User: An arginine on a helix of cytochrome c556, from Gammaproteobacteria, meets an aspartate and a tyrosine of this antibody Fv. What else makes up the interface?

Target: MNKSVLALALLVATPVLANEEVERTIDYRQSVYTVVGKQMGTLAGMARGRIDYNQPAAQLAADTIAQLALVAPHTFSDESVGVDGTDALVAYQTDRADFDTVMEEFQATSATLALALDDADEFPRREFGAMAQTCKGCHDQFKAD

Starting design: VH: EVQLEQSGAELMKPGASVKISCKATGYTFTDHDMEWIKQRPGHSLEWIGEIDPDDGYAYYNEKVKGKVTFTADASSNTAYMQLSSLTSEDSAVYYCARGGGFSLYWGQGTTLTVSS VL: DIELTQSPATLSVTPGDSVSLSCRASQSLFRYVHWYQQKSHESPRLLIKYAKKLESGIPSRFSGSGSGTDFTLSINSVETEDFGVYFCQQHFGGSMTFGGGTKLDIK

Reply: Every structure here is predicted, and each binding outcome is computed from those models rather than measured. Numbering runs sequentially along each chain; HC and LC mark the antibody's heavy and light chains, and unprefixed residues belong to the target.

That arginine is R48, which pairs with HC D33 and lies against HC Y57. Nearby, HC D55 pairs with R50. HC CDR3 reaches K136 and D140, while the LC loops cover helical surface from D98 to T109 and from A130 to Q141.

User: What happens with HC D33E + HC S103F + LC Y32H + LC G93Q?

Reply: Predicted binding is far weaker, and no reliable pose emerges. Originally, LC Y32 hydrogen-bonds to E105 and rests against Q133 and T134, LC G93 grazes the target, and HC S103 makes no lasting contact. A smaller histidine may fill the tyrosine's place poorly, but this trial cannot separate the mutations.

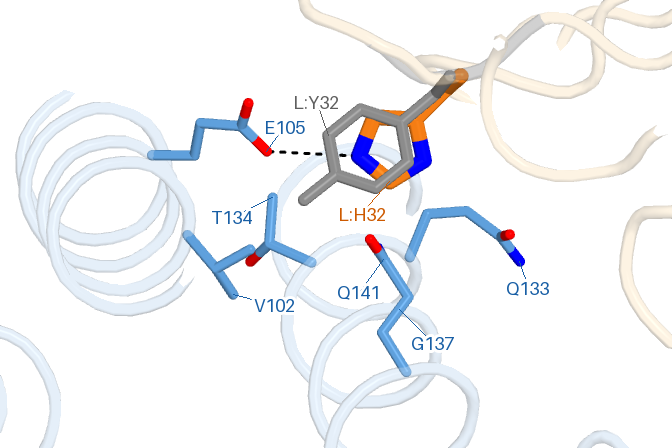
LC Y32H near E105, Q133 and T134, with the old side chain gray, the new one orange and target residues blue. The close-ups each come from a single predicted structure, whose polar contacts are dashed; the text counts only contacts that most of the models share.

User: And HC F102Y + LC K53L on the starting design?

Reply: This pair makes predicted binding stronger and becomes the working design. In CDR3, HC Y102 keeps the ring's contact with D140 and adds K136. In CDR2, LC L53 trades a salt bridge with D98 for packing against Q141. Broader packing may outweigh the lost charge pair, though neither mutation can be credited alone.

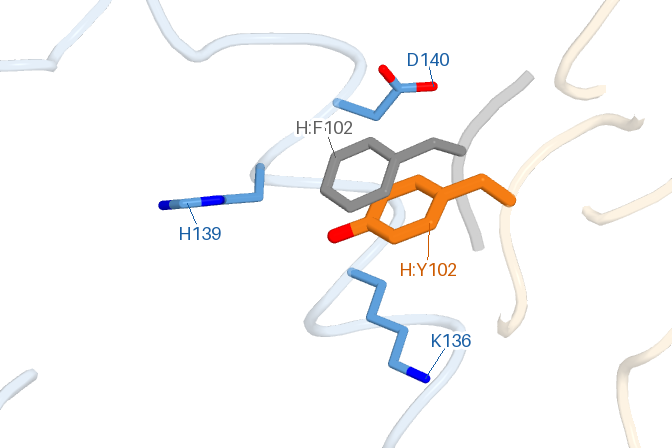
HC F102Y beside K136, H139 and D140.

User: What does LC Y50V do?

Reply: It leaves predicted binding weaker. The CDR2 tyrosine lies across G137, D140 and Q141 and hydrogen-bonds to D140, whereas valine holds no consistent contact. HC Y102 also loses its packing against D140. A glycine leaves room on a helix for a flat ring, and valine is probably too short to fill it.

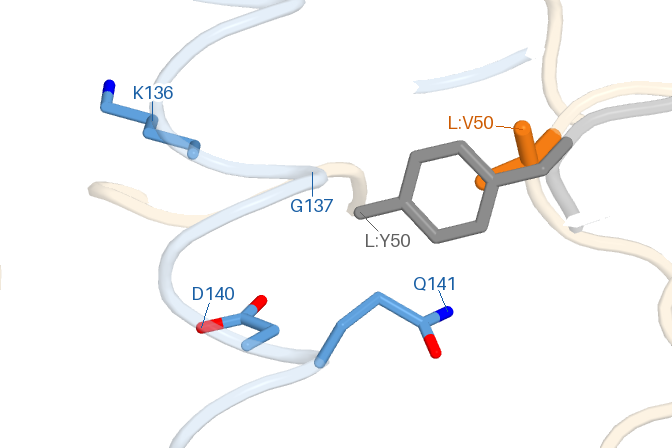
LC Y50V facing G137, D140 and Q141.

User: How about HC D33E + LC G94A?

Reply: Binding is predicted to be weaker. In CDR1, HC E33 loses the salt bridge to R48, which pairs with HC E50 instead and stops packing against HC D52. LC A94 only brushes R125, as the glycine brushed G129. The longer acid may fit poorly in these surroundings, but its effect is not isolated.

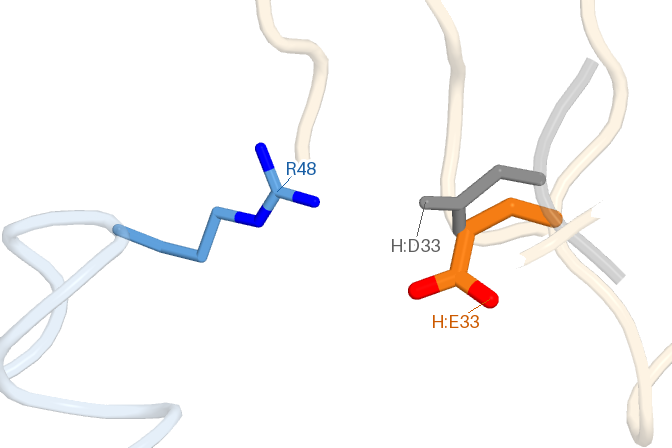
HC D33E and the target's R48.

User: What comes of LC Y50F + LC K52R?

Reply: Predicted binding is much weaker, with no dependable placement of the antibody. Phenylalanine lacks the hydroxyl that LC Y50 offers D140, and arginine changes the shape of the charge that LC K52 presents to D98. Either could matter, conservative as both look.

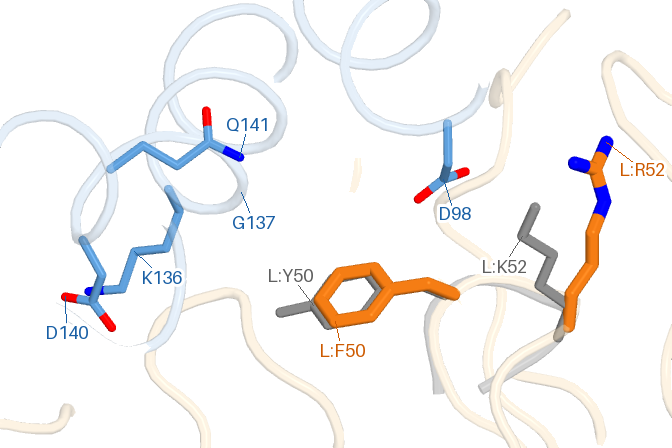
LC Y50F + LC K52R near D98, G137 and D140.

User: And HC G101W?

Reply: Here predicted binding is far weaker. The CDR3 tryptophan keeps the backbone hydrogen bond to Q133 and adds packing along G129, A132, Q133 and K136. However, the HC G100 backbone bond to K136, the LC K49 salt bridge to D140 and HC D55's packing against R50 all disappear. The bulky ring seems to gain its contacts by displacing more useful ones.

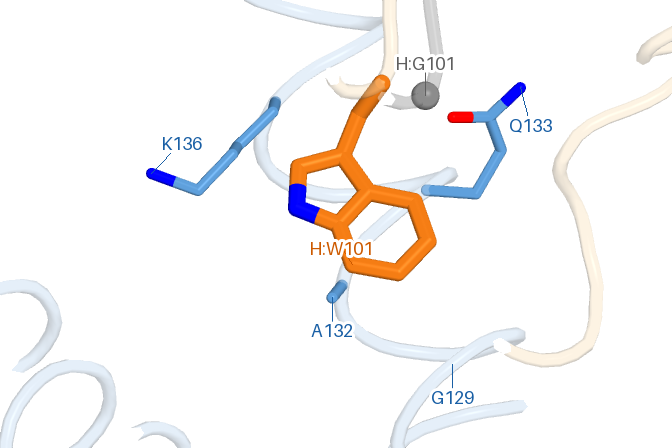
HC G101W alongside G129, A132, Q133 and K136.

User: What about HC D52G?

Reply: Predicted binding is stronger, so this mutation joins the working design. The CDR2 aspartate packed against R48 and formed a salt bridge with it; glycine hardly reaches it, but HC Y57 gains contact with R50. Other acids surround R48, so this one may be dispensable, and removing it may ease crowding or let the loop settle.

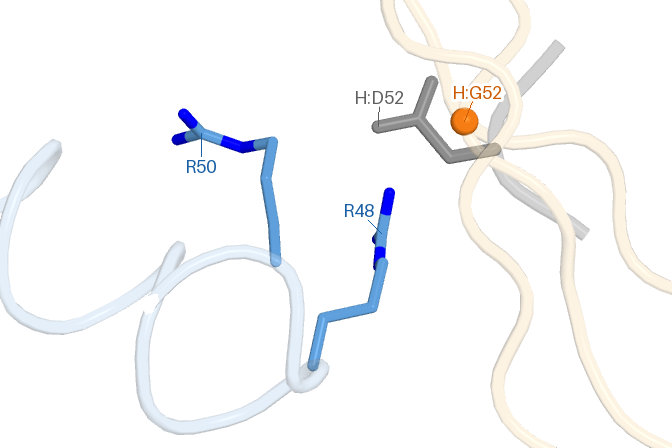
HC D52G near R48 and R50.

User: How does HC Y57H + HC Y59T + LC L53A + LC F92L fare?

Reply: Its predicted binding is far weaker, and the pose is uncertain. Beforehand, HC Y57 covers R48 and R50, HC Y59 hydrogen-bonds to R125, LC L53 meets Q141, and LC F92 lies on A130 and Q133. Each replacement is smaller, so lost packing is a plausible shared cause.

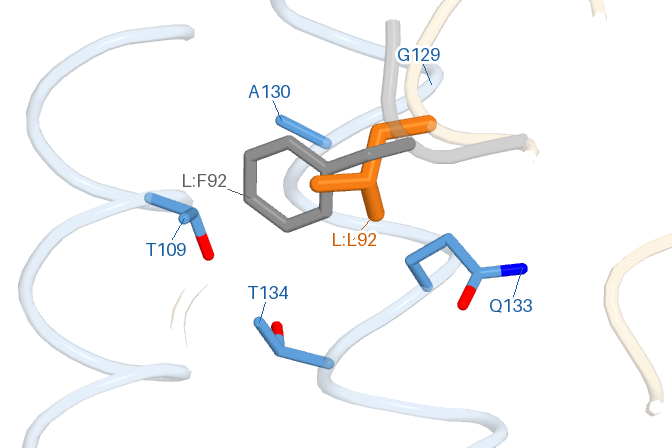
LC F92L, laid onto the earlier design's pose, near A130, Q133 and T134.

User: And HC G100E + LC R31M + LC L53N + LC F92Q?

Reply: Again predicted binding is much weaker, without a trustworthy pose. Methionine cannot reproduce LC R31's salt bridges to D98 and E105, and polar amides replace hydrophobic side chains at LC 53 and LC 92. Glutamate might also strain the backbone at HC 100, which bonds to K136. Their individual shares are unknown.

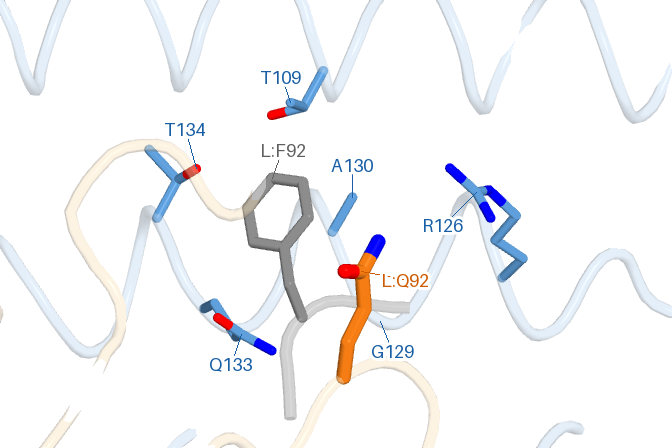
LC F92Q among T109, A130, Q133 and T134.

User: What does HC Y57K change?

Reply: Predicted binding becomes weaker. The CDR2 ring lay against R48 and R50, while lysine merely skims R48 and G49. HC CDR3 also loses its backbone bonds to K136 and Q133. An aromatic face probably suits these arginines better than another positive charge.

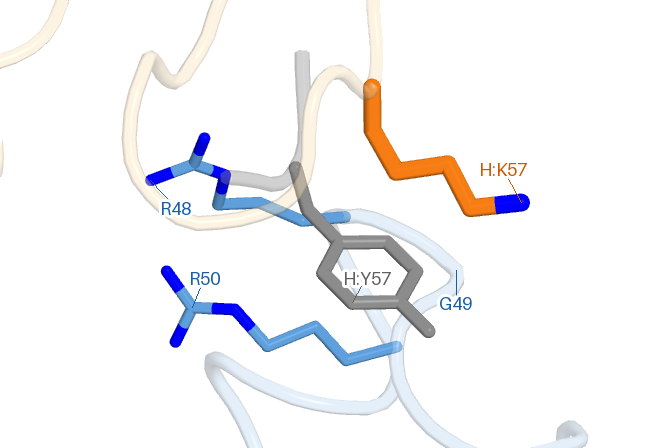
HC Y57K beside R48, G49 and R50.

User: What about HC D33E + HC S103L?

Reply: Predicted binding is essentially unchanged, and the working design stays. This time HC E33 keeps the R48 salt bridge, perhaps because HC G52 now leaves room. HC L103, like the serine, makes no stable contact. Elsewhere, LC F92 gains T134, while some contacts fade, including HC Y57 with R50.

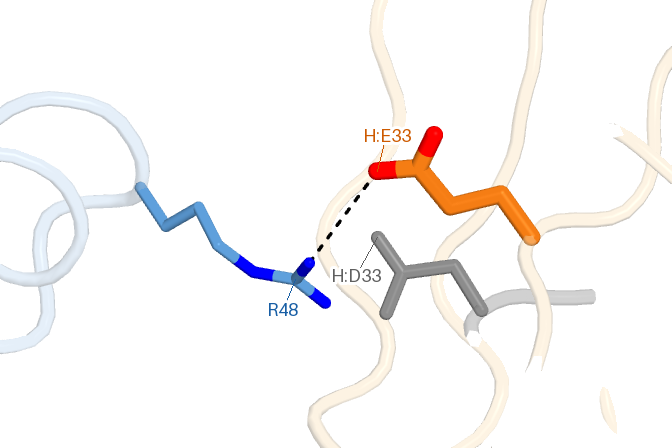
HC D33E shown with R48.

User: And HC D33P + LC L53G?

Reply: The prediction is weaker binding. Proline has no charge for R48 and scarcely contacts it, while glycine gives up the packing against Q141. HC Y57 also leaves R48, and LC K52 loses D98. Both mutations remove a contact, so either may contribute.

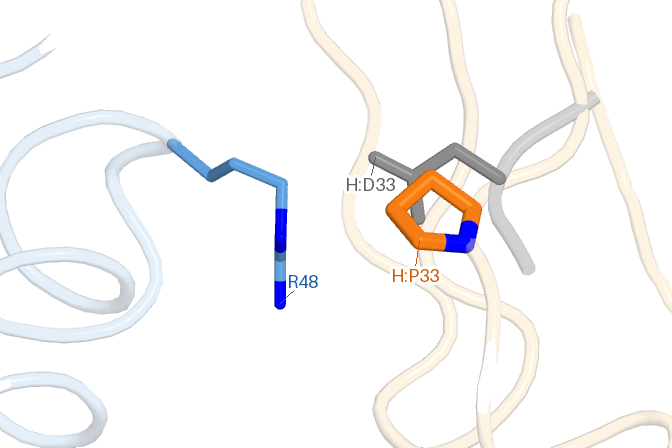
HC D33P next to R48.

User: What happens with HC H32Y + HC D33E + LC E55L + LC S95P?

Reply: Predicted binding is stronger, and all four enter the working design. HC E33 maintains the R48 salt bridge, while HC 32 and LC 55 have no regular target contact before or after. In CDR3, LC P95 now grazes R126. Elsewhere, LC D1 pairs with R126, HC Y102 hydrogen-bonds to D140 and LC F92 reaches T134, although some contacts with R50, Q133 and K136 go. Proline may stiffen its loop favorably, but the direct contacts do not explain the gain.

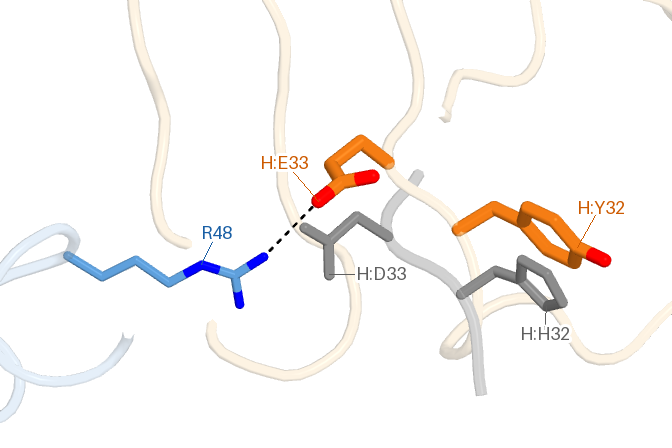
HC D33E + HC H32Y near R48.

User: How about LC F92D + LC P95E?

Reply: These make predicted binding far weaker. LC D92 gives up the ring's packing on A130, Q133 and T134 and pairs with R126, which loses LC D1. LC E95 finds no lasting partner. The new salt bridge apparently just replaces another, leaving the lost packing uncompensated.

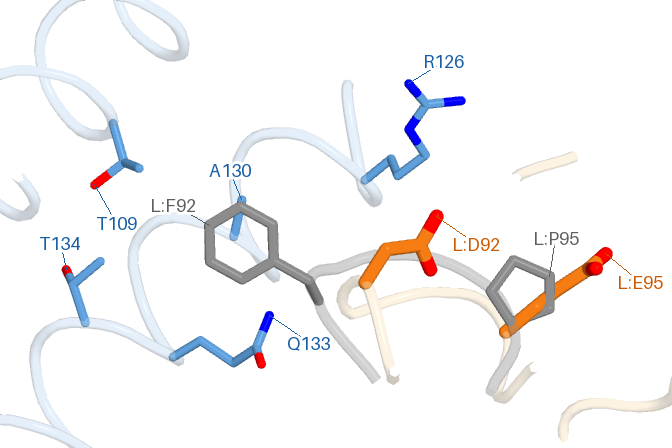
LC F92D + LC P95E near R126, A130, Q133 and T134.

User: And HC D55F + HC G101S + LC Y32F + LC Y50F?

Reply: Much weaker binding is predicted, with no well-defined pose. The mutations remove HC D55's charge beside R48 and R50, and the hydroxyls that LC Y32 and LC Y50 offer E105 and D140. Serine also adds a side chain near Q133. Losing polar partners is a likely cause, though no single mutation is isolated.

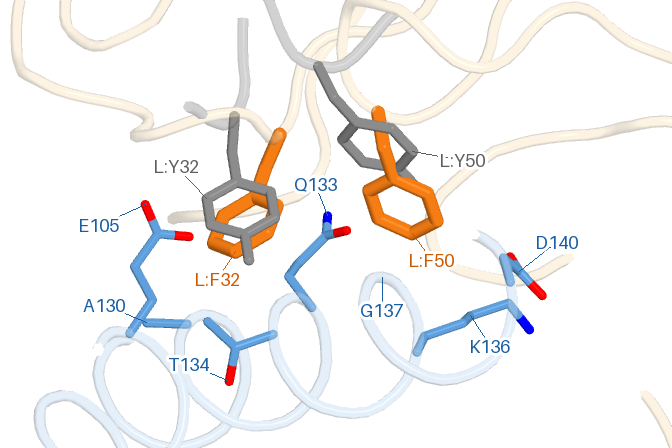
LC Y32F + LC Y50F near E105, T134, G137 and D140.

User: Which design comes out best, and what does this target want?

Reply: The best carries HC H32Y + HC D33E + HC D52G + HC F102Y + LC K53L + LC E55L + LC S95P, and its predicted binding is far stronger than the starting design's, with a confidently modelled interface.

Final design: VH: EVQLEQSGAELMKPGASVKISCKATGYTFTDYEMEWIKQRPGHSLEWIGEIGPDDGYAYYNEKVKGKVTFTADASSNTAYMQLSSLTSEDSAVYYCARGGGYSLYWGQGTTLTVSS VL: DIELTQSPATLSVTPGDSVSLSCRASQSLFRYVHWYQQKSHESPRLLIKYAKLLLSGIPSRFSGSGSGTDFTLSINSVETEDFGVYFCQQHFGGPMTFGGGTKLDIK

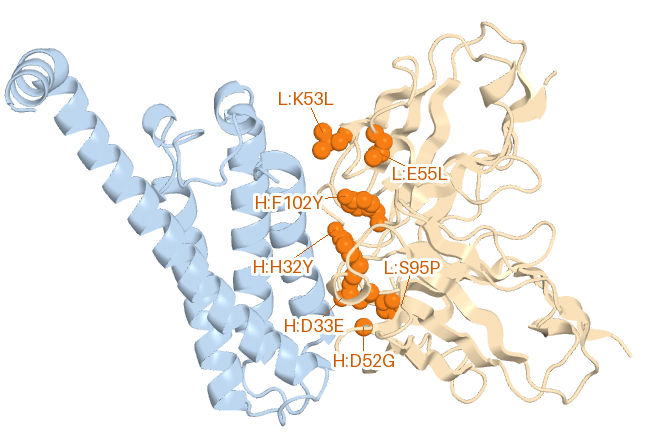
The whole final complex, with the target pale blue, the binder pale orange and side chains that differ from the start as orange spheres.

The predictions favor acids at HC 33, HC 54 and HC 55 around R48, the last also reaching R50, with glycine preferred to a further aspartate at HC 52. Tyrosines at HC 57 and HC 59 cover R48 and R125, and LC D1 pairs with R126. The acidic patch takes the opposite charge: LC R31 for D98 and E105, and LC K52 for D98.

Along the helices, they favor aromatic rings: LC F92 over A130, Q133 and T134, and tyrosines that can hydrogen-bond to acids, LC Y32 to E105, and LC Y50 and HC Y102 to D140. Leucine at LC 53 covers Q141, while glycines at HC 100 and HC 101 appear to let the backbone approach closely.

Single mutations argue against valine at LC 50, lysine at HC 57 and tryptophan at HC 101. Combined trials suggest, less directly, keeping the LC tyrosine hydroxyls and the ring at LC 92. Extra contacts at one position do not ensure stronger predicted binding when they cost contacts elsewhere.